The binder covers a largely hydrophobic surface of a DUF2147 domain-containing protein from Moraxella, made up of helices, neighboring strands and the loops around them. It is an antibody Fv with a heavy chain (HC) and a light chain (LC). All structures here are computed, and each effect on binding is a judgment drawn from the modelled interface, not a measurement.

Target sequence: MLKKVIAFLGCAWMLGASANARASETLVGTWQCTGHYAMIGTSSTFEVVDFITYELDGDYVSISRLRWQDLDVPSFVYLVKLQGKWQMSKDLLTQRHHFDELQVWGLNYLTDSPLNEAQLETLKDSIRRAFGISEQFPRVVVWQTADQFIINLHESENQYFKQNPPINQKVGDVICERLHHFESHNNS

Starting design: VH: EVKLVESGGGLVQPGGSLRLSCATSGFNFNNYDMAWVRQPPGKALEWLAFISTAVLGGTTDYSASVKGRFTISRDNSQSILYLQMNTLRAEDSATYYCARVHVFYLPMDYWGQGTLVTVSA VL: QVLMTQTPLSLPVSLGDQASISCRSSQSLNIPLVINELEWYLQKPGQSPKLLIYKASLRESGVPDRFSGSGSGTDFTLKISRVEAEDLGVYYCFQSYFKPFTFGGGTKLEIK

Folding the sequences together gives this model.
Amino acid sequence: MLKKVIAFLGCAWMLGASANARASETLVGTWQCTGHYAMIGTSSTFEVVDFITYELDGDYVSISRLRWQDLDVPSFVYLVKLQGKWQMSKDLLTQRHHFDELQVWGLNYLTDSPLNEAQLETLKDSIRRAFGISEQFPRVVVWQTADQFIINLHESENQYFKQNPPINQKVGDVICERLHHFESHNNS
Amino acid sequence: EVKLVESGGGLVQPGGSLRLSCATSGFNFNNYDMAWVRQPPGKALEWLAFISTAVLGGTTDYSASVKGRFTISRDNSQSILYLQMNTLRAEDSATYYCARVHVFYLPMDYWGQGTLVTVSA
Amino acid sequence: QVLMTQTPLSLPVSLGDQASISCRSSQSLNIPLVINELEWYLQKPGQSPKLLIYKASLRESGVPDRFSGSGSGTDFTLKISRVEAEDLGVYYCFQSYFKPFTFGGGTKLEIK
């Protein structure tokens, strides 16, 4: 009884002080980010749905689904698990990826020919290069509400891409929405 | 001006060693992967070795023909690429090119003038 | 290792002709997200190779629009709509998809 009351009062005190300083805008938590991309030099487009957890201790984990939108055969769905460190300075998000822990799966449930090991390694390399280069630049977090933000490229990254064209580019905004914890009785 | 200048080529006996250098200027060396390519006289180009930027882990890859005998390395502070060639053979005689590699889709967009290596008894 | 086969080995032309060079990969160079890591290089007599085309079809800066690349998967083509004297030399295709990366054997474009 007393330990629960003390923990509650301490929790309220800490939340009150933090809330007044930056009450509504924190990346800590779990988010669903959705973005649309076009492959440069082709007509191919793909959707990324990214589930990201930003931990208070500076760790993040991301599980992304990549799905092609304009293929005649929607057999290519990739799952990507990436982890690393993050930090915020004002509205600038910086991430450092631990590529030794990169995991990629091909959800090839519509064909008899899944990616072979060499193709999978090539895909991992492409992902590692894209995120490895991007981690040199901060991302701009634009809050819409406490539970929604947009990710923009920093101007330094835009300048880099003018001289070093990327393999794809986003189409429209990348919108991130906070996921609330699941109710245990909902089984979701 | 992007420039790549190879040096260190010359005449060497079989079983000998040689170190090639590629001095670079006019670009941020640390933002680019680098490669070595050779061309024996009158023959096709042969890709030899690759080294990534420090941001991508400085990882290396080699063709089967040179793996275990050649070592690619880079000095990011001086913007110099190296190729250490050991246990040289007659079939290693070629013009050796260094090349700058675009990190996203890997074309070799700038090449040096080449340096000639001759392995002869 | 991926074998890159170029045809023809020699292509004699008259100035102003259209030229077509073929490159075939022993394995497909095409999965979603990583598409057609196939390049074309020109080596003029006495010069270092120069990049013409990357991603099978994208022209490098400064490359004339008479050069066009096409193809996907295993079969790739470089076309020159009207050959000029400055286009003479040896053309190489190159795959940067599967390590170790590999060149084709080359196609010499020369005047009849």

Numbering is sequential along each chain rather than by an antibody scheme. Binder residues are marked HC or LC, and unmarked residues belong to the target.

The first design combines HC L56I and HC Y105N. HC Leu56, in CDR-H2, lies against helix residues Arg129 and Gly132, while HC Tyr105, in CDR-H3, rests on loop residues Pro165 and Ile167. Carrying both, the binder is predicted to bind worse than the starting design. The isoleucine keeps the same partners, but the asparagine only grazes the loop. The visible loss is at HC 105, though either substitution could be responsible.

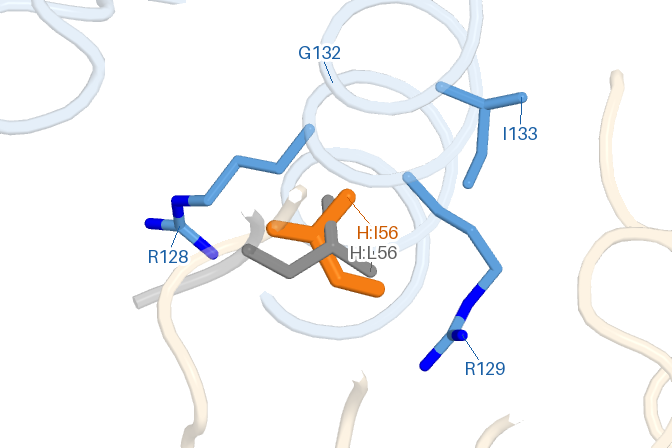
HC L56I beside Arg129, Gly132 and Ile133, with the old side chain in gray, the new one in orange and target residues in blue. In every panel, a dashed line is a polar contact in that particular model; some don't hold up in repeat predictions, and the text doesn't count them.

The next design makes HC N30D and HC Y105D. HC Asn30, in CDR-H1, has no lasting contact with the target, and HC Tyr105 sits on Pro165 and Ile167. The pair probably leaves the binder holding the target far less tightly. No reliable binding mode emerges, so the contacts offer no explanation, and the effects of the two new negative charges cannot be separated.

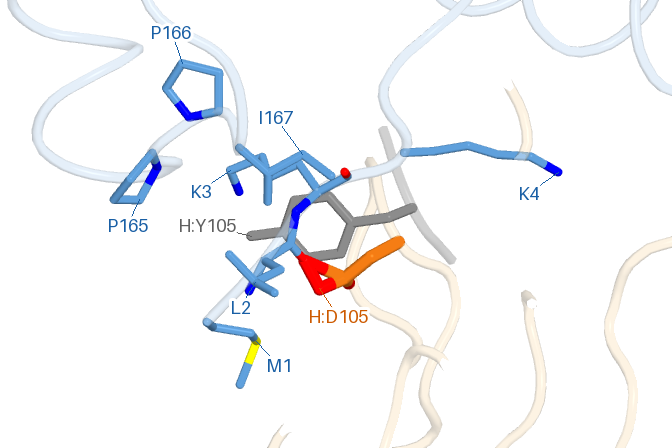
HC Y105D with Pro165, Pro166, Ile167 and the target's N-terminal residues.

LC I31V and LC L33I both alter CDR-L1. LC Ile31 touches Leu115 and Gln119, and LC Leu33 nestles among the aromatic strand residues Phe46, Trp68 and Tyr78. After these substitutions, the predicted affinity is much lower, and the binder's placement is uncertain. Valine shortens one side chain, while isoleucine moves the other's branch next to the backbone. Either could spoil a close fit despite keeping the loop hydrophobic.

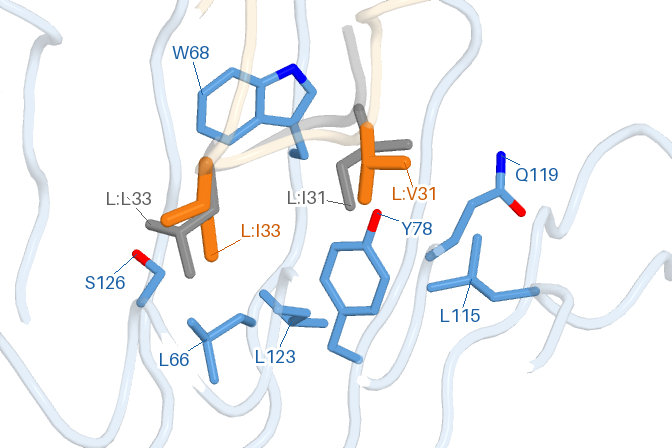
LC I31V and LC L33I with Trp68, Tyr78, Leu115 and Gln119.

Another design pairs LC L33I with HC L56F, replacing the leucine in the aromatic cluster and the leucine against Arg129 and Gly132. This binder is expected to underperform the starting design by a wide margin, and it too lacks a dependable pose. Two large drops now share LC L33I, which suggests that branching near the backbone suits this site poorly, although the substitution is never tested alone.

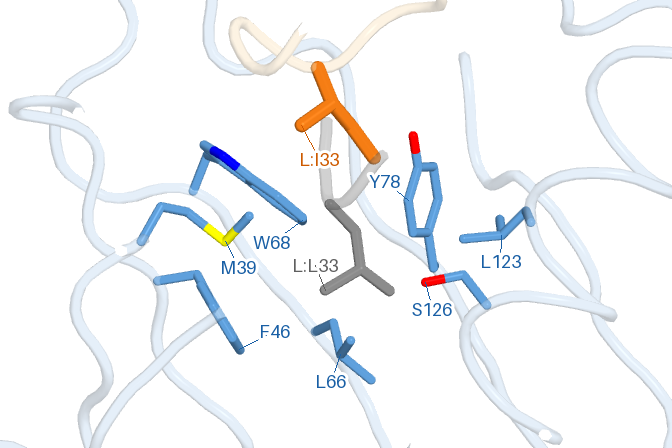
LC L33I, laid onto the earlier design's pose, with Phe46, Leu66, Trp68 and Tyr78.

HC V55T and HC F104I come next. HC Val55 leans on Gln136, and HC Phe104 reaches Ile133, Tyr160, Phe161 and Pro166. Carrying them, the binder is computed to bind worse than the starting design. The threonine touches Gly132 instead, and the isoleucine meets only Phe161 and Asn164, while LC Leu33 picks up Leu66. A broad ring plausibly bridges this hydrophobic patch better than isoleucine can, though HC V55T may also contribute.

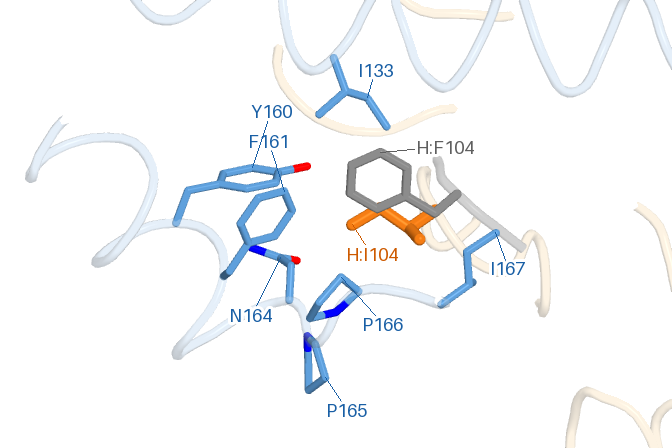
HC F104I with Ile133, Tyr160, Phe161, Asn164 and Pro166.

The following design carries HC L106P and LC S57D. HC Leu106 lies along Arg129, and LC Ser57, in CDR-L2, just brushes Gly41. Together they probably leave the binder attached much more weakly. The model cannot place it with confidence, so there are no new contacts to read. Proline might distort CDR-H3 and remove nonpolar cover from the arginine, or the aspartate might be unwelcome near the target's loop.

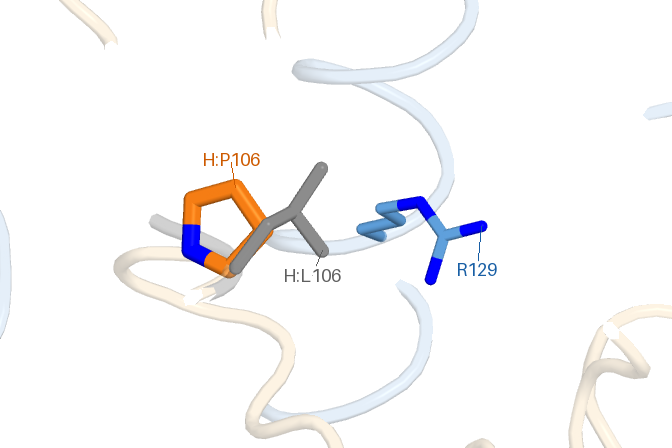
HC L106P beside Arg129.

HC N31E changes a CDR-H1 residue that makes only glancing contact with Tyr160. After it, the predicted affinity is about the same, and the starting design is retained. The glutamate skims Tyr160 and Asn164 without forming a salt bridge. This position seems peripheral enough to accept a longer, charged side chain with little effect.

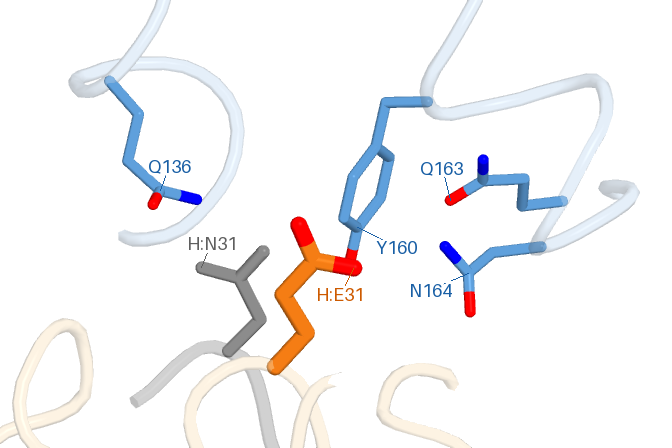
HC N31E with Gln136, Tyr160, Gln163 and Asn164.

HC V103I is then combined with LC I31R. HC Val103 makes a backbone hydrogen bond to Arg129 and presses against Ile133, while LC Ile31 contacts Leu115 and Gln119. The binder with this pair is predicted to fall far short of the starting design, and its pose is unresolved. The added bulk may crowd the helix, or arginine may fit badly where a nonpolar side chain sat.

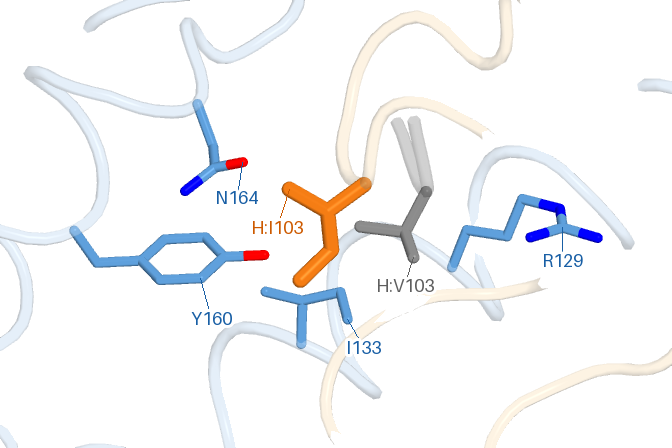
HC V103I, laid onto the earlier design's pose, with Arg129, Ile133, Tyr160 and Asn164.

LC P32V and LC Y97L affect two light-chain loops. LC Pro32 sits against Trp68, Phe76 and Tyr78, with a backbone hydrogen bond to Tyr78. LC Tyr97, in CDR-L3, lies on Thr122 and bonds to it through the backbone. Carrying both substitutions, the binder is expected to bind far worse than the starting design. No trustworthy complex results. Losing proline is a plausible cause, since its ring both constrains a loop and fits well against aromatic faces, but LC Y97L is not ruled out.

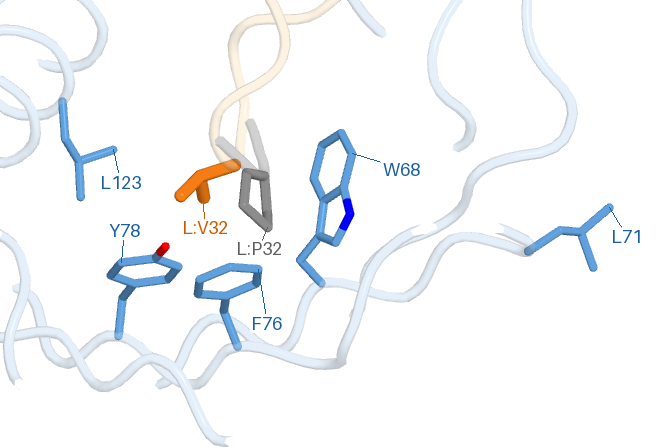
LC P32V with Trp68, Phe76 and Tyr78.

The next pair is HC Y32F and LC Y97T. HC Tyr32 hydrogen-bonds to Asn164, and LC Tyr97 has its two contacts with Thr122. These probably leave the binder holding the target more tightly, and this becomes the best design so far. The phenylalanine rests against Gln163 and Asn164, and the threonine keeps the backbone bond to Thr122. LC Ile31 now reaches Thr122 too, while LC Pro32 loses its bond to Tyr78. The smaller residue at LC 97 may give CDR-L1 room to settle, but the gain belongs to the pair.

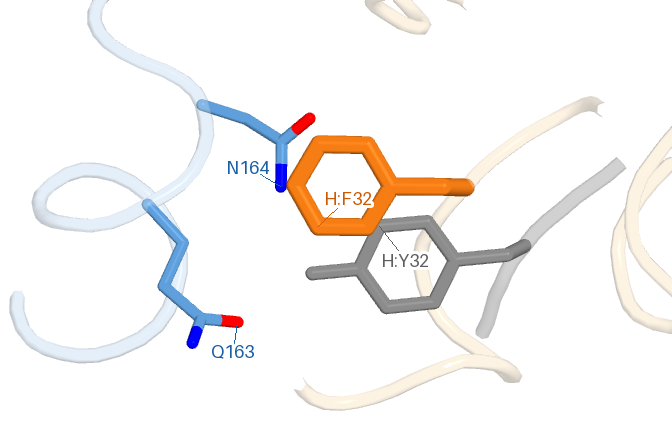
HC Y32F with Gln163 and Asn164.

On this background, HC Y105D is tried alone. HC Tyr105 here covers Pro165, Pro166 and Ile167 and hydrogen-bonds to the backbone of Pro166. After the substitution, the predicted affinity is higher, so it is carried forward. The aspartate touches only Ile167, but HC Phe104 gains Pro165, LC Pro32 gains Tyr78 and LC Ile35 gains Met39. The binder may be seating itself better, though size alone cannot explain this, given the earlier asparagine result. The previous drop with HC Y105D may reflect HC N30D or the different background.

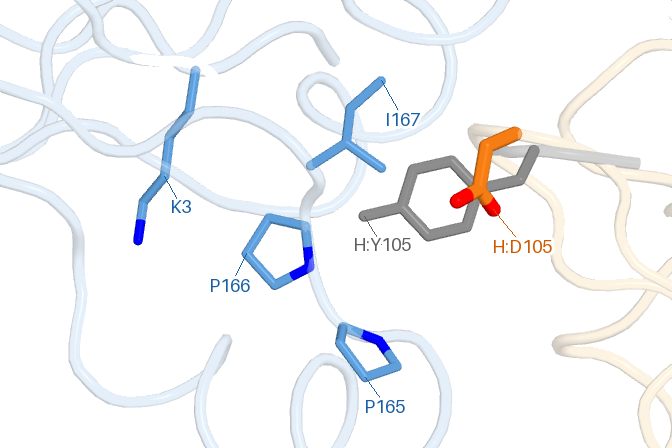
HC Y105D with Lys3, Pro165, Pro166 and Ile167.

LC N30F and LC L33M follow. LC Asn30 makes no consistent contact, and LC Leu33 now touches Phe46, Trp68 and Leu123. The binder with these is predicted to outbind the best design so far, and both are kept. The phenylalanine meets Trp68, and the methionine reaches Phe46, Leu66 and Trp68. LC Pro32 regains its bond to Tyr78 and LC Leu58 adds Thr42, although HC Val103, HC Phe104 and LC Val34 each lose a contact. An added ring and a flexible, unbranched side chain likely cover the hydrophobic strands more fully, with their separate shares unknown.

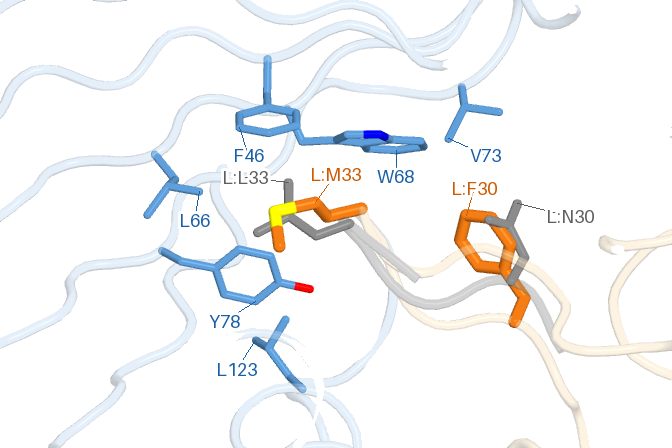
LC N30F and LC L33M with Phe46, Leu66, Trp68 and Tyr78.

The next design introduces two histidines, HC V55H and LC F30H. HC Val55 contacts Gln136, and LC Phe30 lies on Trp68. Carrying them, the binder is computed to bind far worse than the best design so far. HC His55 adds a hydrogen bond to Gln136, but LC His30 leaves Trp68 and only grazes Gln119. LC Ile35 picks up Trp68, while HC Leu56 loses Ile133, HC His102 loses its bond to the Pro165 backbone and LC Leu58 loses Thr42. One new hydrogen bond apparently cannot offset the contacts lost on both chains.

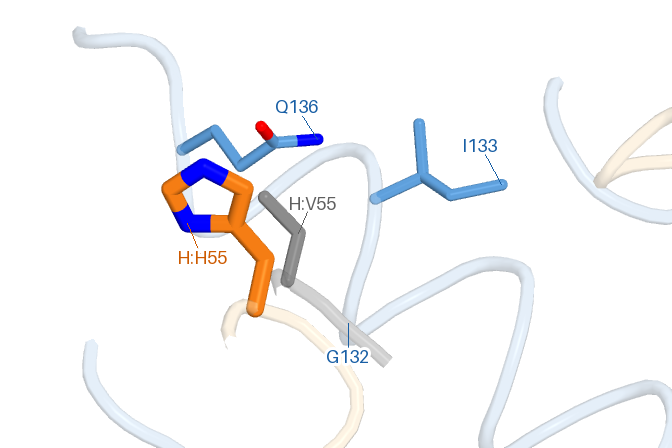
HC V55H with Gly132, Ile133 and Gln136.

LC I35V and LC T97R replace the isoleucine touching Met39 and the threonine whose backbone bonds to Thr122. They probably leave the binder gripping the target far less tightly, and no convincing pose is found. Valine may fall short of Met39, or a long, charged arginine may be hard to accommodate beside the helix.

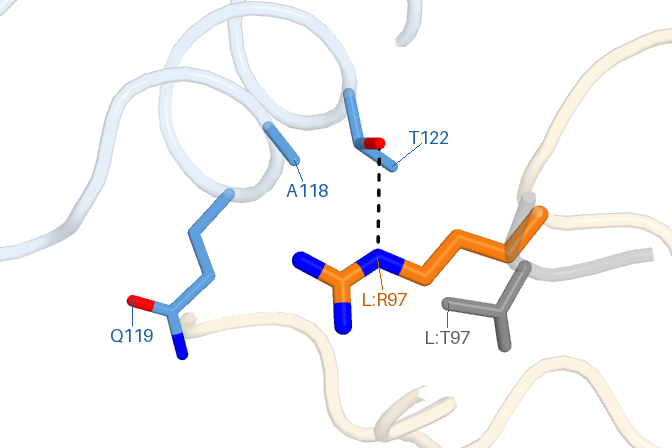
LC T97R with Ala118, Gln119 and Thr122.

HC F32V swaps the ring resting against Asn164 for a small branched side chain. After it, the expected affinity is essentially unchanged, and the phenylalanine stays. The valine has no persistent target contact, while HC Val55 gains Ile133. The ring therefore seems dispensable, at least on this background.

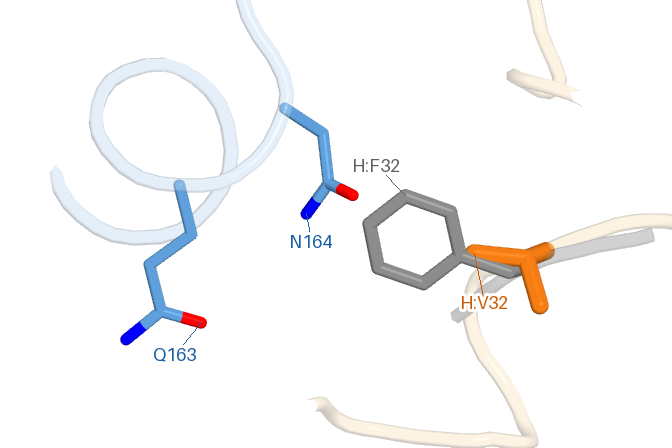
HC F32V with Gln163 and Asn164.

HC F27Y adds a hydroxyl to a CDR-H1 residue that only brushes Gln163. The binder with it is predicted to roughly match the best design so far, and the substitution is not kept. The tyrosine makes no regular contact with the target, although LC Phe30 picks up Val73. This position probably lies too far out to matter much.

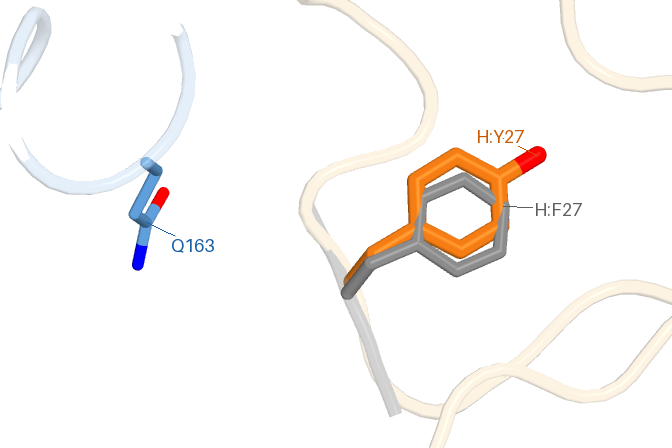
HC F27Y near Gln163.

HC L106E is paired with LC F98V. HC Leu106 runs alongside Arg129, and LC Phe98 covers Ala118 and Gln119. Carrying these, the binder is predicted to bind far worse than the best design so far. The glutamate fails to engage Arg129 despite its opposite charge, and the valine only skims Ala118 and Thr122. Both positions give up nonpolar contact with the helical surface, which likely explains the drop.

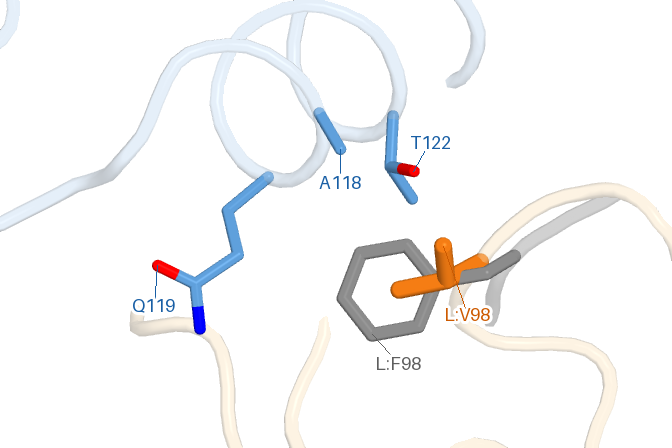
LC F98V with Ala118, Gln119 and Thr122.

The best design overall carries HC Y32F, HC Y105D, LC N30F, LC L33M and LC Y97T. Its predicted binding is far better than that of the starting design, and its interface is modelled with confidence.

Final design: VH: EVKLVESGGGLVQPGGSLRLSCATSGFNFNNFDMAWVRQPPGKALEWLAFISTAVLGGTTDYSASVKGRFTISRDNSQSILYLQMNTLRAEDSATYYCARVHVFDLPMDYWGQGTLVTVSA VL: QVLMTQTPLSLPVSLGDQASISCRSSQSLFIPMVINELEWYLQKPGQSPKLLIYKASLRESGVPDRFSGSGSGTDFTLKISRVEAEDLGVYYCFQSTFKPFTFGGGTKLEIK

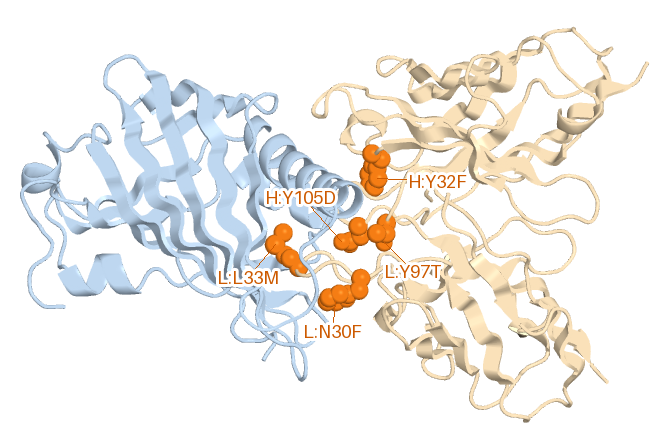
The whole final complex, with the target in pale blue, the binder in pale orange and the side chains that differ from the start as orange spheres.

The predictions favor a hydrophobic CDR-L1 spread over the target's aromatic strands: phenylalanine at LC 30 against Trp68, proline at LC 32 against Trp68, Phe76 and Tyr78, and methionine at LC 33 against Phe46, Leu66 and Trp68. Isoleucines at LC 31 and LC 35 flank them. Along the helical surface, the favored design places a small threonine at LC 97, a ring at LC 98 and aliphatic residues at HC 55, 56, 103 and 106. Arg129 receives a salt bridge from HC Asp33, which is never varied, and a backbone bond from HC Val103. HC Phe104 spans Ile133, Tyr160, Phe161 and Pro166, with aspartate favored over tyrosine at HC 105 on the improved background. HC 27, 31 and 32 appear tolerant of the changes tried.

The predictions argue against isoleucine at LC 33, shrinking the rings at HC 104 or LC 98, losing LC Pro32, and putting polar or charged side chains at LC 30, LC 31 or HC 106. These cautions come from paired substitutions, so they are firmer for the combinations than for any one residue.